The starting design was an 85-residue helical minibinder, modelled against a bacterial GIY-YIG domain-containing protein with its fourth helix supplying most of the interface.

Target sequence: MLKSPAVYILSNKPQGVLYIGVTSDLLQRVWQHRNHDIAGFTARYNVNKLVYFEMLSDMYSAISREKQLKNWRRAWKVELIEQSNPQWRDLWNDVCG

Starting binder: SSSIERKVARMAARSPRGRKLYRAVKREIRKQTRKGLTKKSLRRVLAFIDREARRLGILHLASYFKYFAIVVFKRELKRREAAAQ

Computed backbone of the complex, before any changes:
């Protein structure tokens, strides 16, 4: 079975709160966040818009990248998002079908 | 077609570099899927996408094309499994 290892960033609004996650199934994981199927911070504060993602070849690479991004300054994460998504669009519509 | 297929097609329509990447990615997907639908062949496509997007100066689009490749691989695997039953 082919997986989709990915690092992703959720937000509640442009330049808003950032949540960084890692998954072996991007579509399922983002859907779970959007439907509040994952308890915690993102559900409590409606941090559920997919504003950035990176596809990686395996979970080791994805976890390594997630750790790297979590250590970045906020300004660097914002710049990363805006390089590919300057309007902070919810990218769910690009992955959900 | 999937949402990501429509997205990468729009990218290809909007810029010559996006169009070049789209065509190269489709060719590479065909090449690698003929070798098999494996983690190794998908990894080769993903690496190709990173290299080509960097060469074309559009690395910020790479993840969209990589997700597209994953969707195509999964769809083809499902198709071949159904045909084998």

Along binder helix 4, Ser63 and Lys66 hydrogen-bonded to the backbone of a target strand at Phe53 and Met55, while Tyr64, Tyr67 and Ile70 made close contacts around it. The binder's His60 met target Gln83 and Ser84, and its Phe73 and Lys74 rested against target Leu2. Helix 1 held the region around target Asp94, and helix 3 reached target Ser57. All structures and binding outcomes here were computed, and none was tested by experiment. Each variant introduced binder mutations into the baseline, meaning the best design up to that point.

## Variant 1: Tyr64→Leu

Tyr64, on helix 4, lay against target Phe53. With Tyr64→Leu, the binder's predicted hold on the target loosened sharply. The variant could not be placed reliably, so there were no new contacts to read. Plausibly, a branched aliphatic side chain was a poor substitute for a flat ring beside the target's phenylalanine.

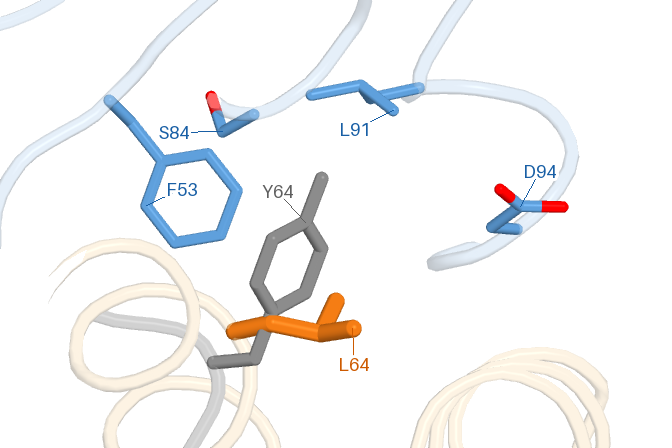
Tyr64→Leu, with the old side chain in gray, the new one in orange, and target Phe53, Ser84, Leu91 and Asp94 in blue. Dashes in these pictures mark polar contacts in a single prediction; the discussion ignores those that don't recur across predictions.

## Variant 2: Ile70→Gln

Further along helix 4, Ile70 sat against target Ser4 and Met55. In predicted binding, Ile70→Gln made the binder far inferior to the baseline. Glutamine reached the same residues, and binder Arg43 even gained a salt bridge to target Asp58. The likely cost was putting a polar amide against methionine, where it would shed water with little in return.

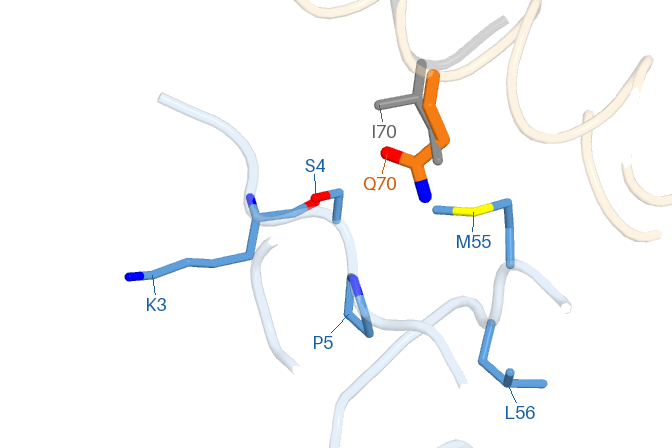
Ile70→Gln beside target Lys3, Ser4, Pro5 and Met55.

## Variant 3: Ser3→Gly

Ser3, early in helix 1, hydrogen-bonded to the backbone of target Asn93 and leaned on Asp94. The Ser3→Gly variant's modelled binding outperformed the baseline, and the mutation was carried forward. Glycine only grazed target Asn93, Asp94 and Cys96, but binder Tyr64 now met target Ser84 and hydrogen-bonded to its backbone. Removing a side chain at the edge may have let helix 4 settle more favorably.

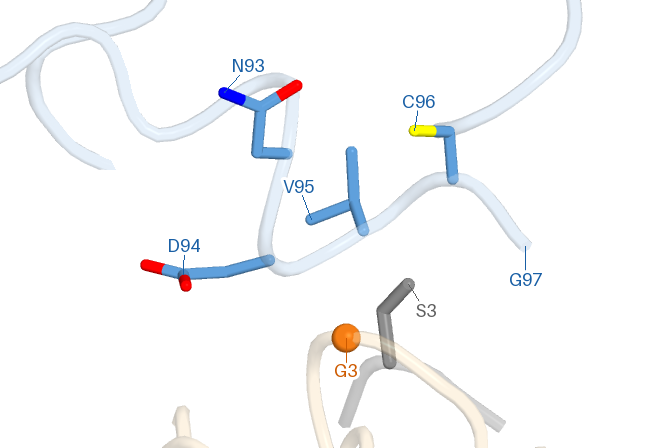
Ser3→Gly beside the target stretch from Asn93 to Gly97.

## Variant 4: Tyr67→Phe

Tyr67, on helix 4, nestled among target Leu26, Phe53, Met55 and Val95 and hydrogen-bonded to the Val95 backbone. Given Tyr67→Phe, the variant was expected to fall short of the baseline. Phenylalanine kept those hydrophobic neighbors and added target Leu27, but the hydrogen bond went, as did the one from binder Tyr64 to target Ser84. The hydroxyl probably helped fix the helix in position.

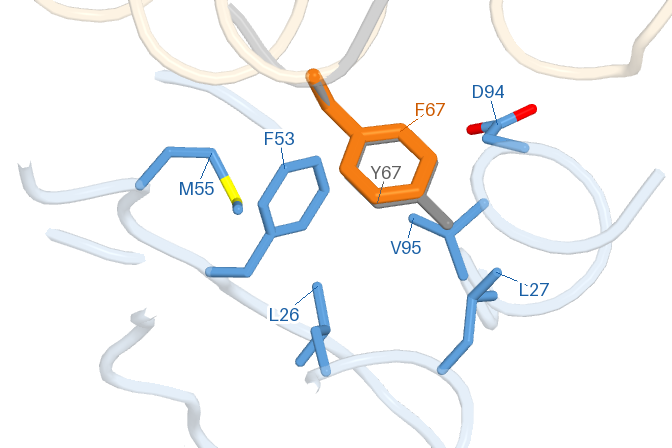
Tyr67→Phe among target Leu26, Leu27, Phe53, Met55 and Val95.

## Variant 5: Arg43→Glu

Arg43, on helix 3, made only glancing contact with target Ser57. The Arg43→Glu change hurt predicted binding. Glutamate brushed the same serine, so direct contacts did not explain the loss. Charge might, since target Asp58 lay nearby and would repel a carboxylate without having to touch it.

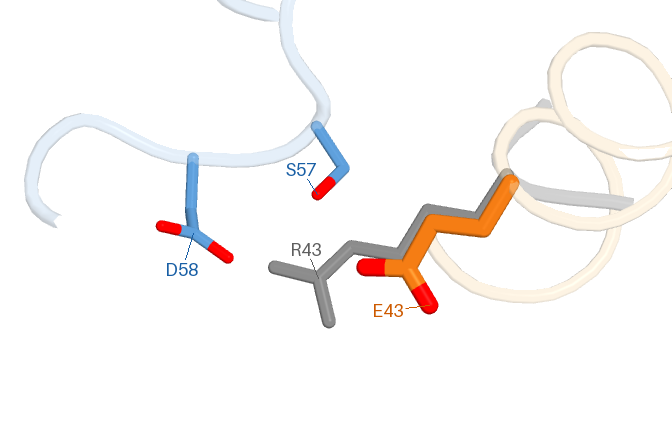
Arg43→Glu near target Ser57 and Asp58.

## Variant 6: Lys74→Asp

Lys74, late in helix 4, rested on target Leu2. Lys74→Asp brought a large loss in computed affinity, and no dependable binding mode emerged. Lysine can offer a leucine its long hydrocarbon stem, which aspartate lacks. The shorter reach, the reversed charge and aspartate's low helix propensity could each have contributed.

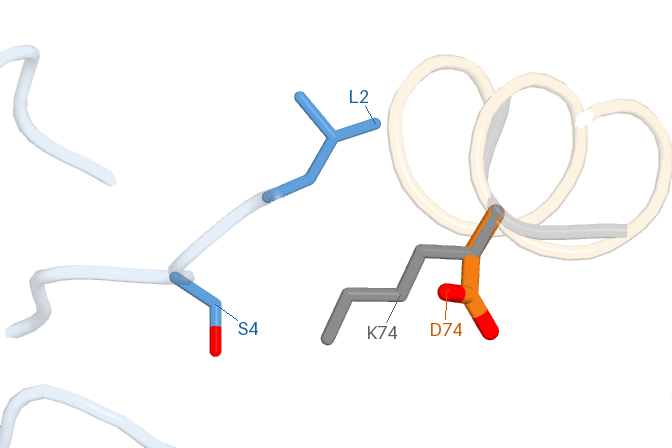
Lys74→Asp laid onto the baseline's pose, with target Leu2 and Ser4.

## Variant 7: Tyr64→Phe + Phe73→Leu

In the baseline, Tyr64 contacted target Phe53, Ser84 and Leu91 and hydrogen-bonded to the Ser84 backbone, while binder Phe73 covered target Leu2. With both mutations, the modelled grip on the target weakened. Phe64 kept target Phe53 and Leu91 but lost Ser84, and Leu73 scarcely reached target Leu2. A new hydrogen bond from binder Ser63 to the target Phe53 backbone apparently did not compensate. This variant alone could not show which mutation was responsible.

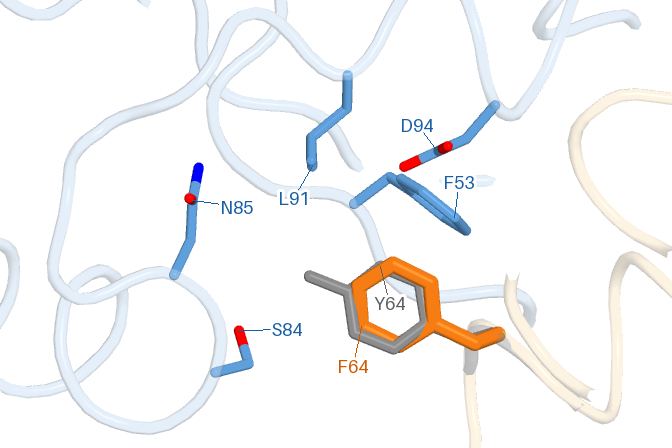
Tyr64→Phe with target Phe53, Ser84, Asn85 and Leu91.

## Variant 8: Tyr67→Lys

Tyr67 occupied the patch formed by target Leu26, Phe53, Met55 and Val95. Tyr67→Lys was predicted to leave the binder much inferior to the baseline, and its position on the target became uncertain. Presumably a charged, flexible chain could neither fill the ring's space nor tolerate such nonpolar surroundings.

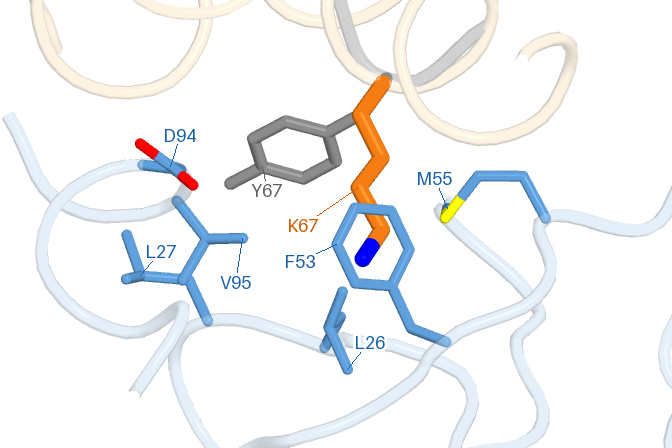
Tyr67→Lys laid onto the baseline's pose, among target Leu26, Phe53, Met55 and Val95.

## Variant 9: Ser63→Ile

Ser63 sat close against the target strand, touching Phe53 and Glu54 and hydrogen-bonding to the Met55 backbone. The Ser63→Ile variant's computed binding underperformed the baseline by a wide margin, with no trustworthy arrangement of the complex. Isoleucine has no hydroxyl to offer the strand, and its branched bulk probably crowded a tight spot.

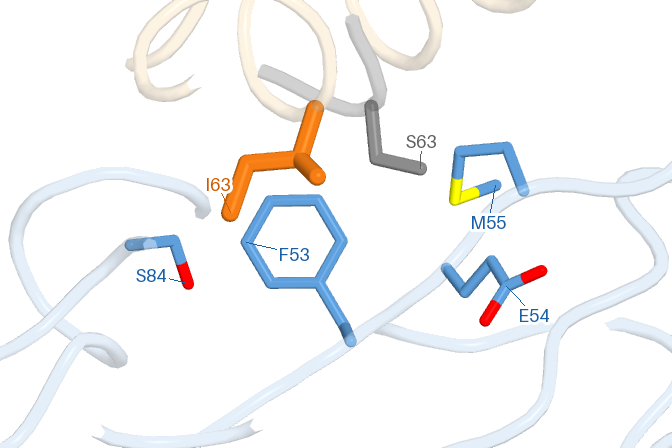
Ser63→Ile facing target Phe53, Glu54 and Met55.

## Variant 10: Tyr64→Phe

This time Tyr64, which touched target Phe53, Ser84 and Leu91, was mutated alone. Given Tyr64→Phe, the variant was expected to roughly equal the baseline, which kept its tyrosine. The ring still met target Phe53 and Leu91, and losing the Ser84 contact and hydrogen bond cost little. That suggested the ring mattered most here, and pointed to Phe73→Leu as the likely liability in variant 7.

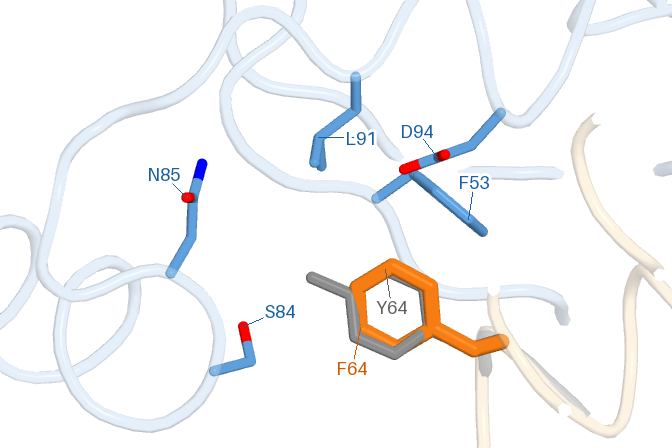
Tyr64→Phe beside target Phe53, Ser84, Leu91 and Asp94.

## Variant 11: Ser63→Thr + Phe73→Val

Ser63 lay along target Phe53 to Met55, and Phe73 lay on target Leu2. The double change hurt predicted binding. Thr63 hydrogen-bonded to the backbone of target Phe53 and Met55 but no longer touched Glu54, while Val73 only skimmed target Leu2. Shrinking position 73 again seemed a likely cause, although threonine's own effect was not isolated.

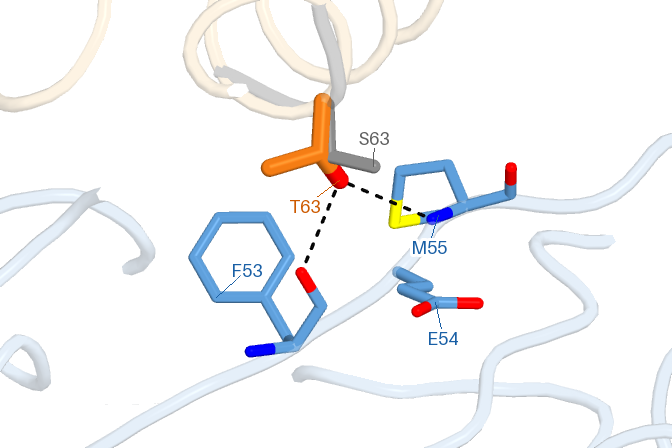
Ser63→Thr against target Phe53, Glu54 and Met55.

## Variant 12: Leu42→Phe + Ser63→Lys

Leu42, on helix 3, touched target Leu2, and Ser63 bonded to the target strand. Together, these mutations produced a steep drop in computed affinity and left no reliable bound structure. Lysine may have been too long for serine's space, though the larger ring at position 42 could also have interfered.

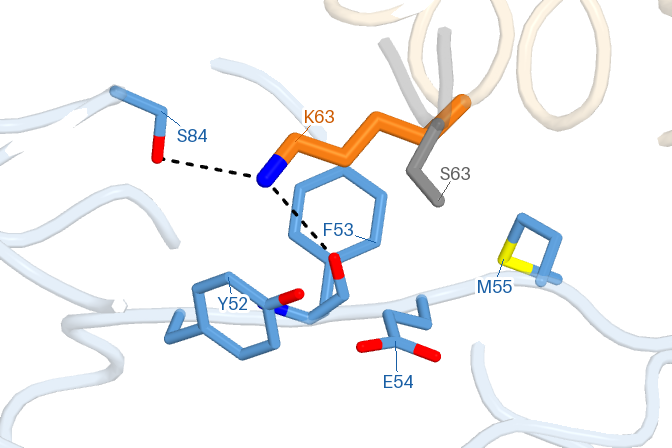
Ser63→Lys with target Tyr52, Phe53, Glu54 and Met55.

## Variant 13: Lys39→Tyr

Lys39, on helix 3, lightly brushed target Met1 and Leu2. With Tyr in its place, the predicted hold on the target loosened greatly. The tyrosine formed a hydrogen bond to the backbone of target Ser57, so the contacts offered no clear explanation. Accommodating a rigid, bulky ring there may have cost more than the bond returned.

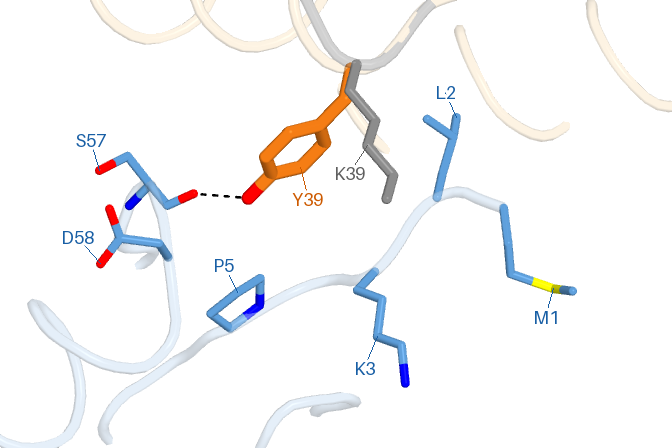
Lys39→Tyr near target Met1, Leu2, Lys3 and Ser57.

## Variant 14: Ile4→Val + Lys7→Ser

Both helix 1 residues pressed on target Asp94, Ile4 adding a backbone-to-backbone hydrogen bond and Lys7 a salt bridge. In modelled binding, the double mutant was far inferior to the baseline. Val4 shifted to target Val95, and Ser7 still touched target Asp94, but the hydrogen bond and salt bridge were gone. Binder Tyr64 also let go of target Ser84. Helix 1 had probably lost its anchor, though neither mutation could be blamed alone.

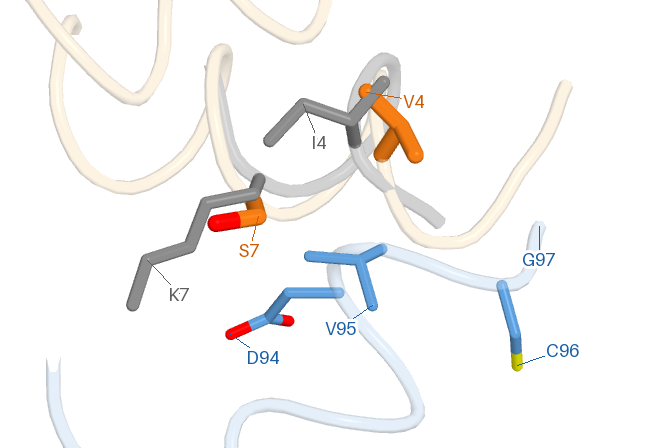
Ile4→Val + Lys7→Ser beside target Asp94, Val95, Cys96 and Gly97.

## Variant 15: Ser63→Arg + Lys74→Ala

Ser63 hugged the target strand, while Lys74 reached target Leu2. This variant's predicted binding underperformed the baseline severely, and no convincing placement was found. Arginine fitted the pattern of large residues faring poorly at position 63, but trimming position 74 to alanine may have added to the loss.

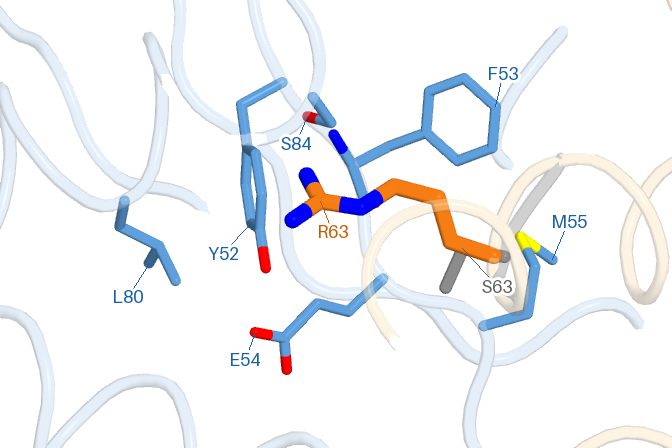
Ser63→Arg laid onto the baseline's pose, with target Tyr52 to Met55, Leu80 and Ser84.

## Variant 16: Leu37→Val + Ile70→Leu

Leu37 sat in a binder loop without lasting target contact, and Ile70 touched target Ser4 in this baseline. Given both mutations, the variant was expected to surpass the baseline, and both were carried forward. Val37 stayed off the interface and Leu70 still met target Ser4, so the contacts did not account for the gain. Leucine's greater helix propensity or a subtle adjustment of the loop could have helped.

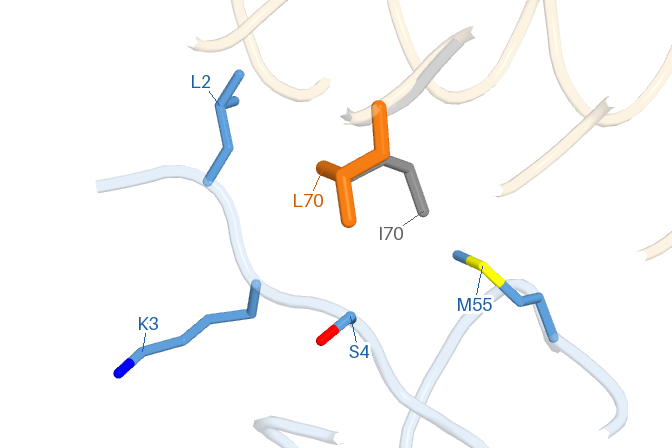
Ile70→Leu with target Leu2, Lys3, Ser4 and Met55.

## Variant 17: Tyr64→Gln + Lys66→Phe

Tyr64 contacted target Phe53 and Ser84, and Lys66 lay along target Met55, hydrogen-bonding to its backbone. The combined change badly hurt predicted binding and left the binder without a well-defined position. Losing the ring at position 64 was a plausible cause, as in variant 1, but the part played by Phe66 remained unresolved.

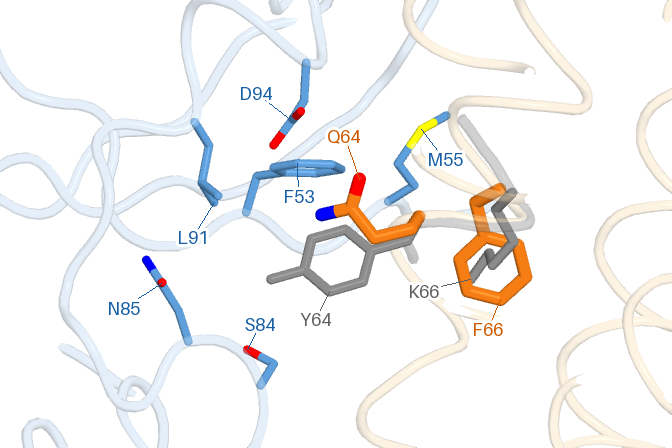
Tyr64→Gln + Lys66→Phe laid onto the baseline's pose, with target Phe53, Met55, Ser84 and Leu91.

## Variant 18: Lys39→Gln

Lys39 still had only marginal contact with target Met1 and Leu2. Lys39→Gln gave a gain in computed affinity and joined the baseline. Glutamine settled against target Lys3 and hydrogen-bonded to its backbone.

Elsewhere, binder Ser63 gained a bond to the target Phe53 backbone, and binder Tyr64 and Leu70 picked up target Leu91 and Met55, respectively. Binder Ser63 lost touch with target Glu54, as did binder Lys74 with target Leu2. A slim, neutral amide seemed to suit the target's N-terminal backbone, perhaps reseating helix 4 as well.

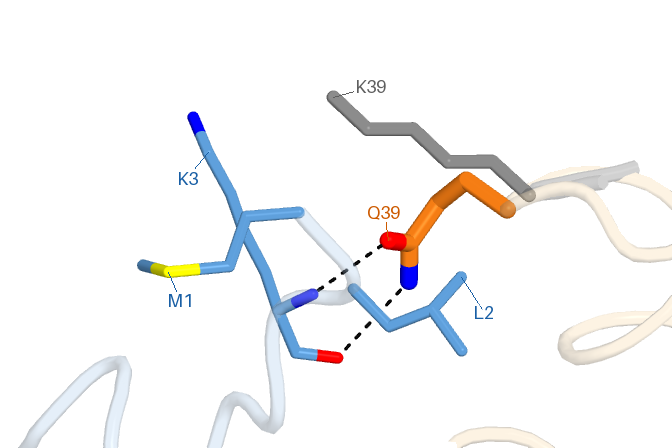
Lys39→Gln beside target Met1, Leu2 and Lys3.

## Variant 19: Lys7→Phe + Tyr67→Leu

Lys7 formed the salt bridge to target Asp94, and Tyr67 filled the hydrophobic patch while bonding to the target Val95 backbone. With both replaced, the modelled hold loosened. Phe7 touched target Asp94 without pairing with its charge, and binder Ile4 no longer leaned on that residue. Leu67 met target Leu27, Phe53 and Val95 but gave up Leu26, Met55 and the hydrogen bond. Either mutation could have explained the decline.

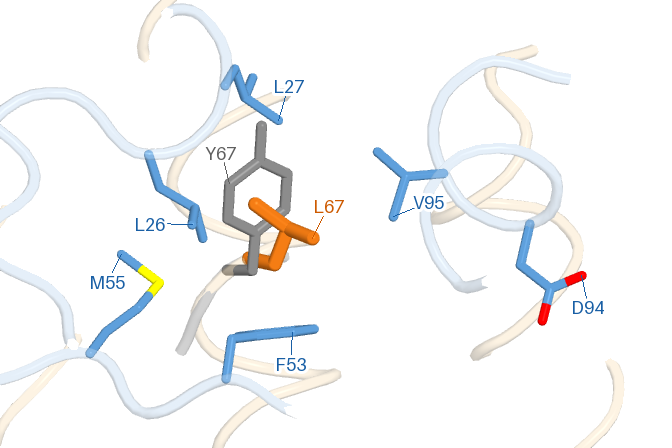
Tyr67→Leu among target Leu26, Leu27, Phe53, Met55 and Val95.

## The resulting design

The best design overall was variant 18, carrying Ser3→Gly + Leu37→Val + Lys39→Gln + Ile70→Leu. Its predicted binding was far better than that of the start, and its interface was modelled with confidence.

Final binder: SSGIERKVARMAARSPRGRKLYRAVKREIRKQTRKGVTQKSLRRVLAFIDREARRLGILHLASYFKYFALVVFKRELKRREAAAQ

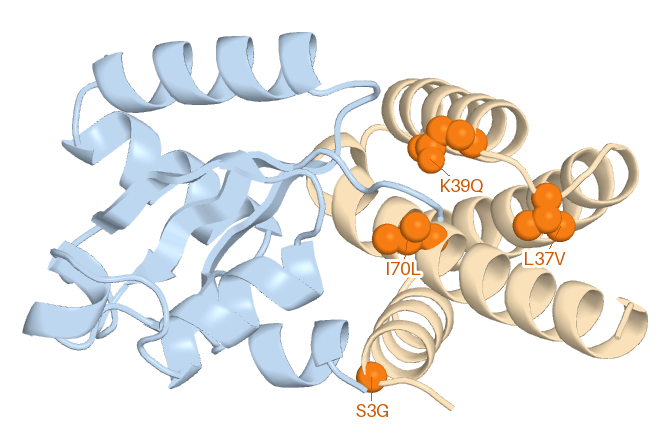
The whole final complex, with the target in pale blue, the binder in pale orange and the side chains that differ from the start as orange spheres.

## What this target wanted

The predictions favored a helix laid against the target's Phe53 to Met55 strand, with a small hydroxyl-bearing residue at binder position 63 and aromatic rings at 64 and 67. Tyrosine and phenylalanine served about equally at 64, whereas 67 did best as tyrosine, which could also bond to the target Val95 backbone. Binder Lys66 added a hydrogen bond to the strand, and position 70 suited a nonpolar side chain such as leucine or isoleucine.

Around that core, they favored a large hydrophobic residue, phenylalanine, at binder position 73 over target Leu2, and glutamine at 39 against target Lys3. On helix 1, the preferred arrangement was glycine at 3, with Ile4 and Lys7 holding target Asp94.

They argued against bulky residues at binder position 63, nonaromatic ones at 64 or 67, a polar amide at 70, smaller side chains at 73, tyrosine at 39, and acidic residues at 43 or 74.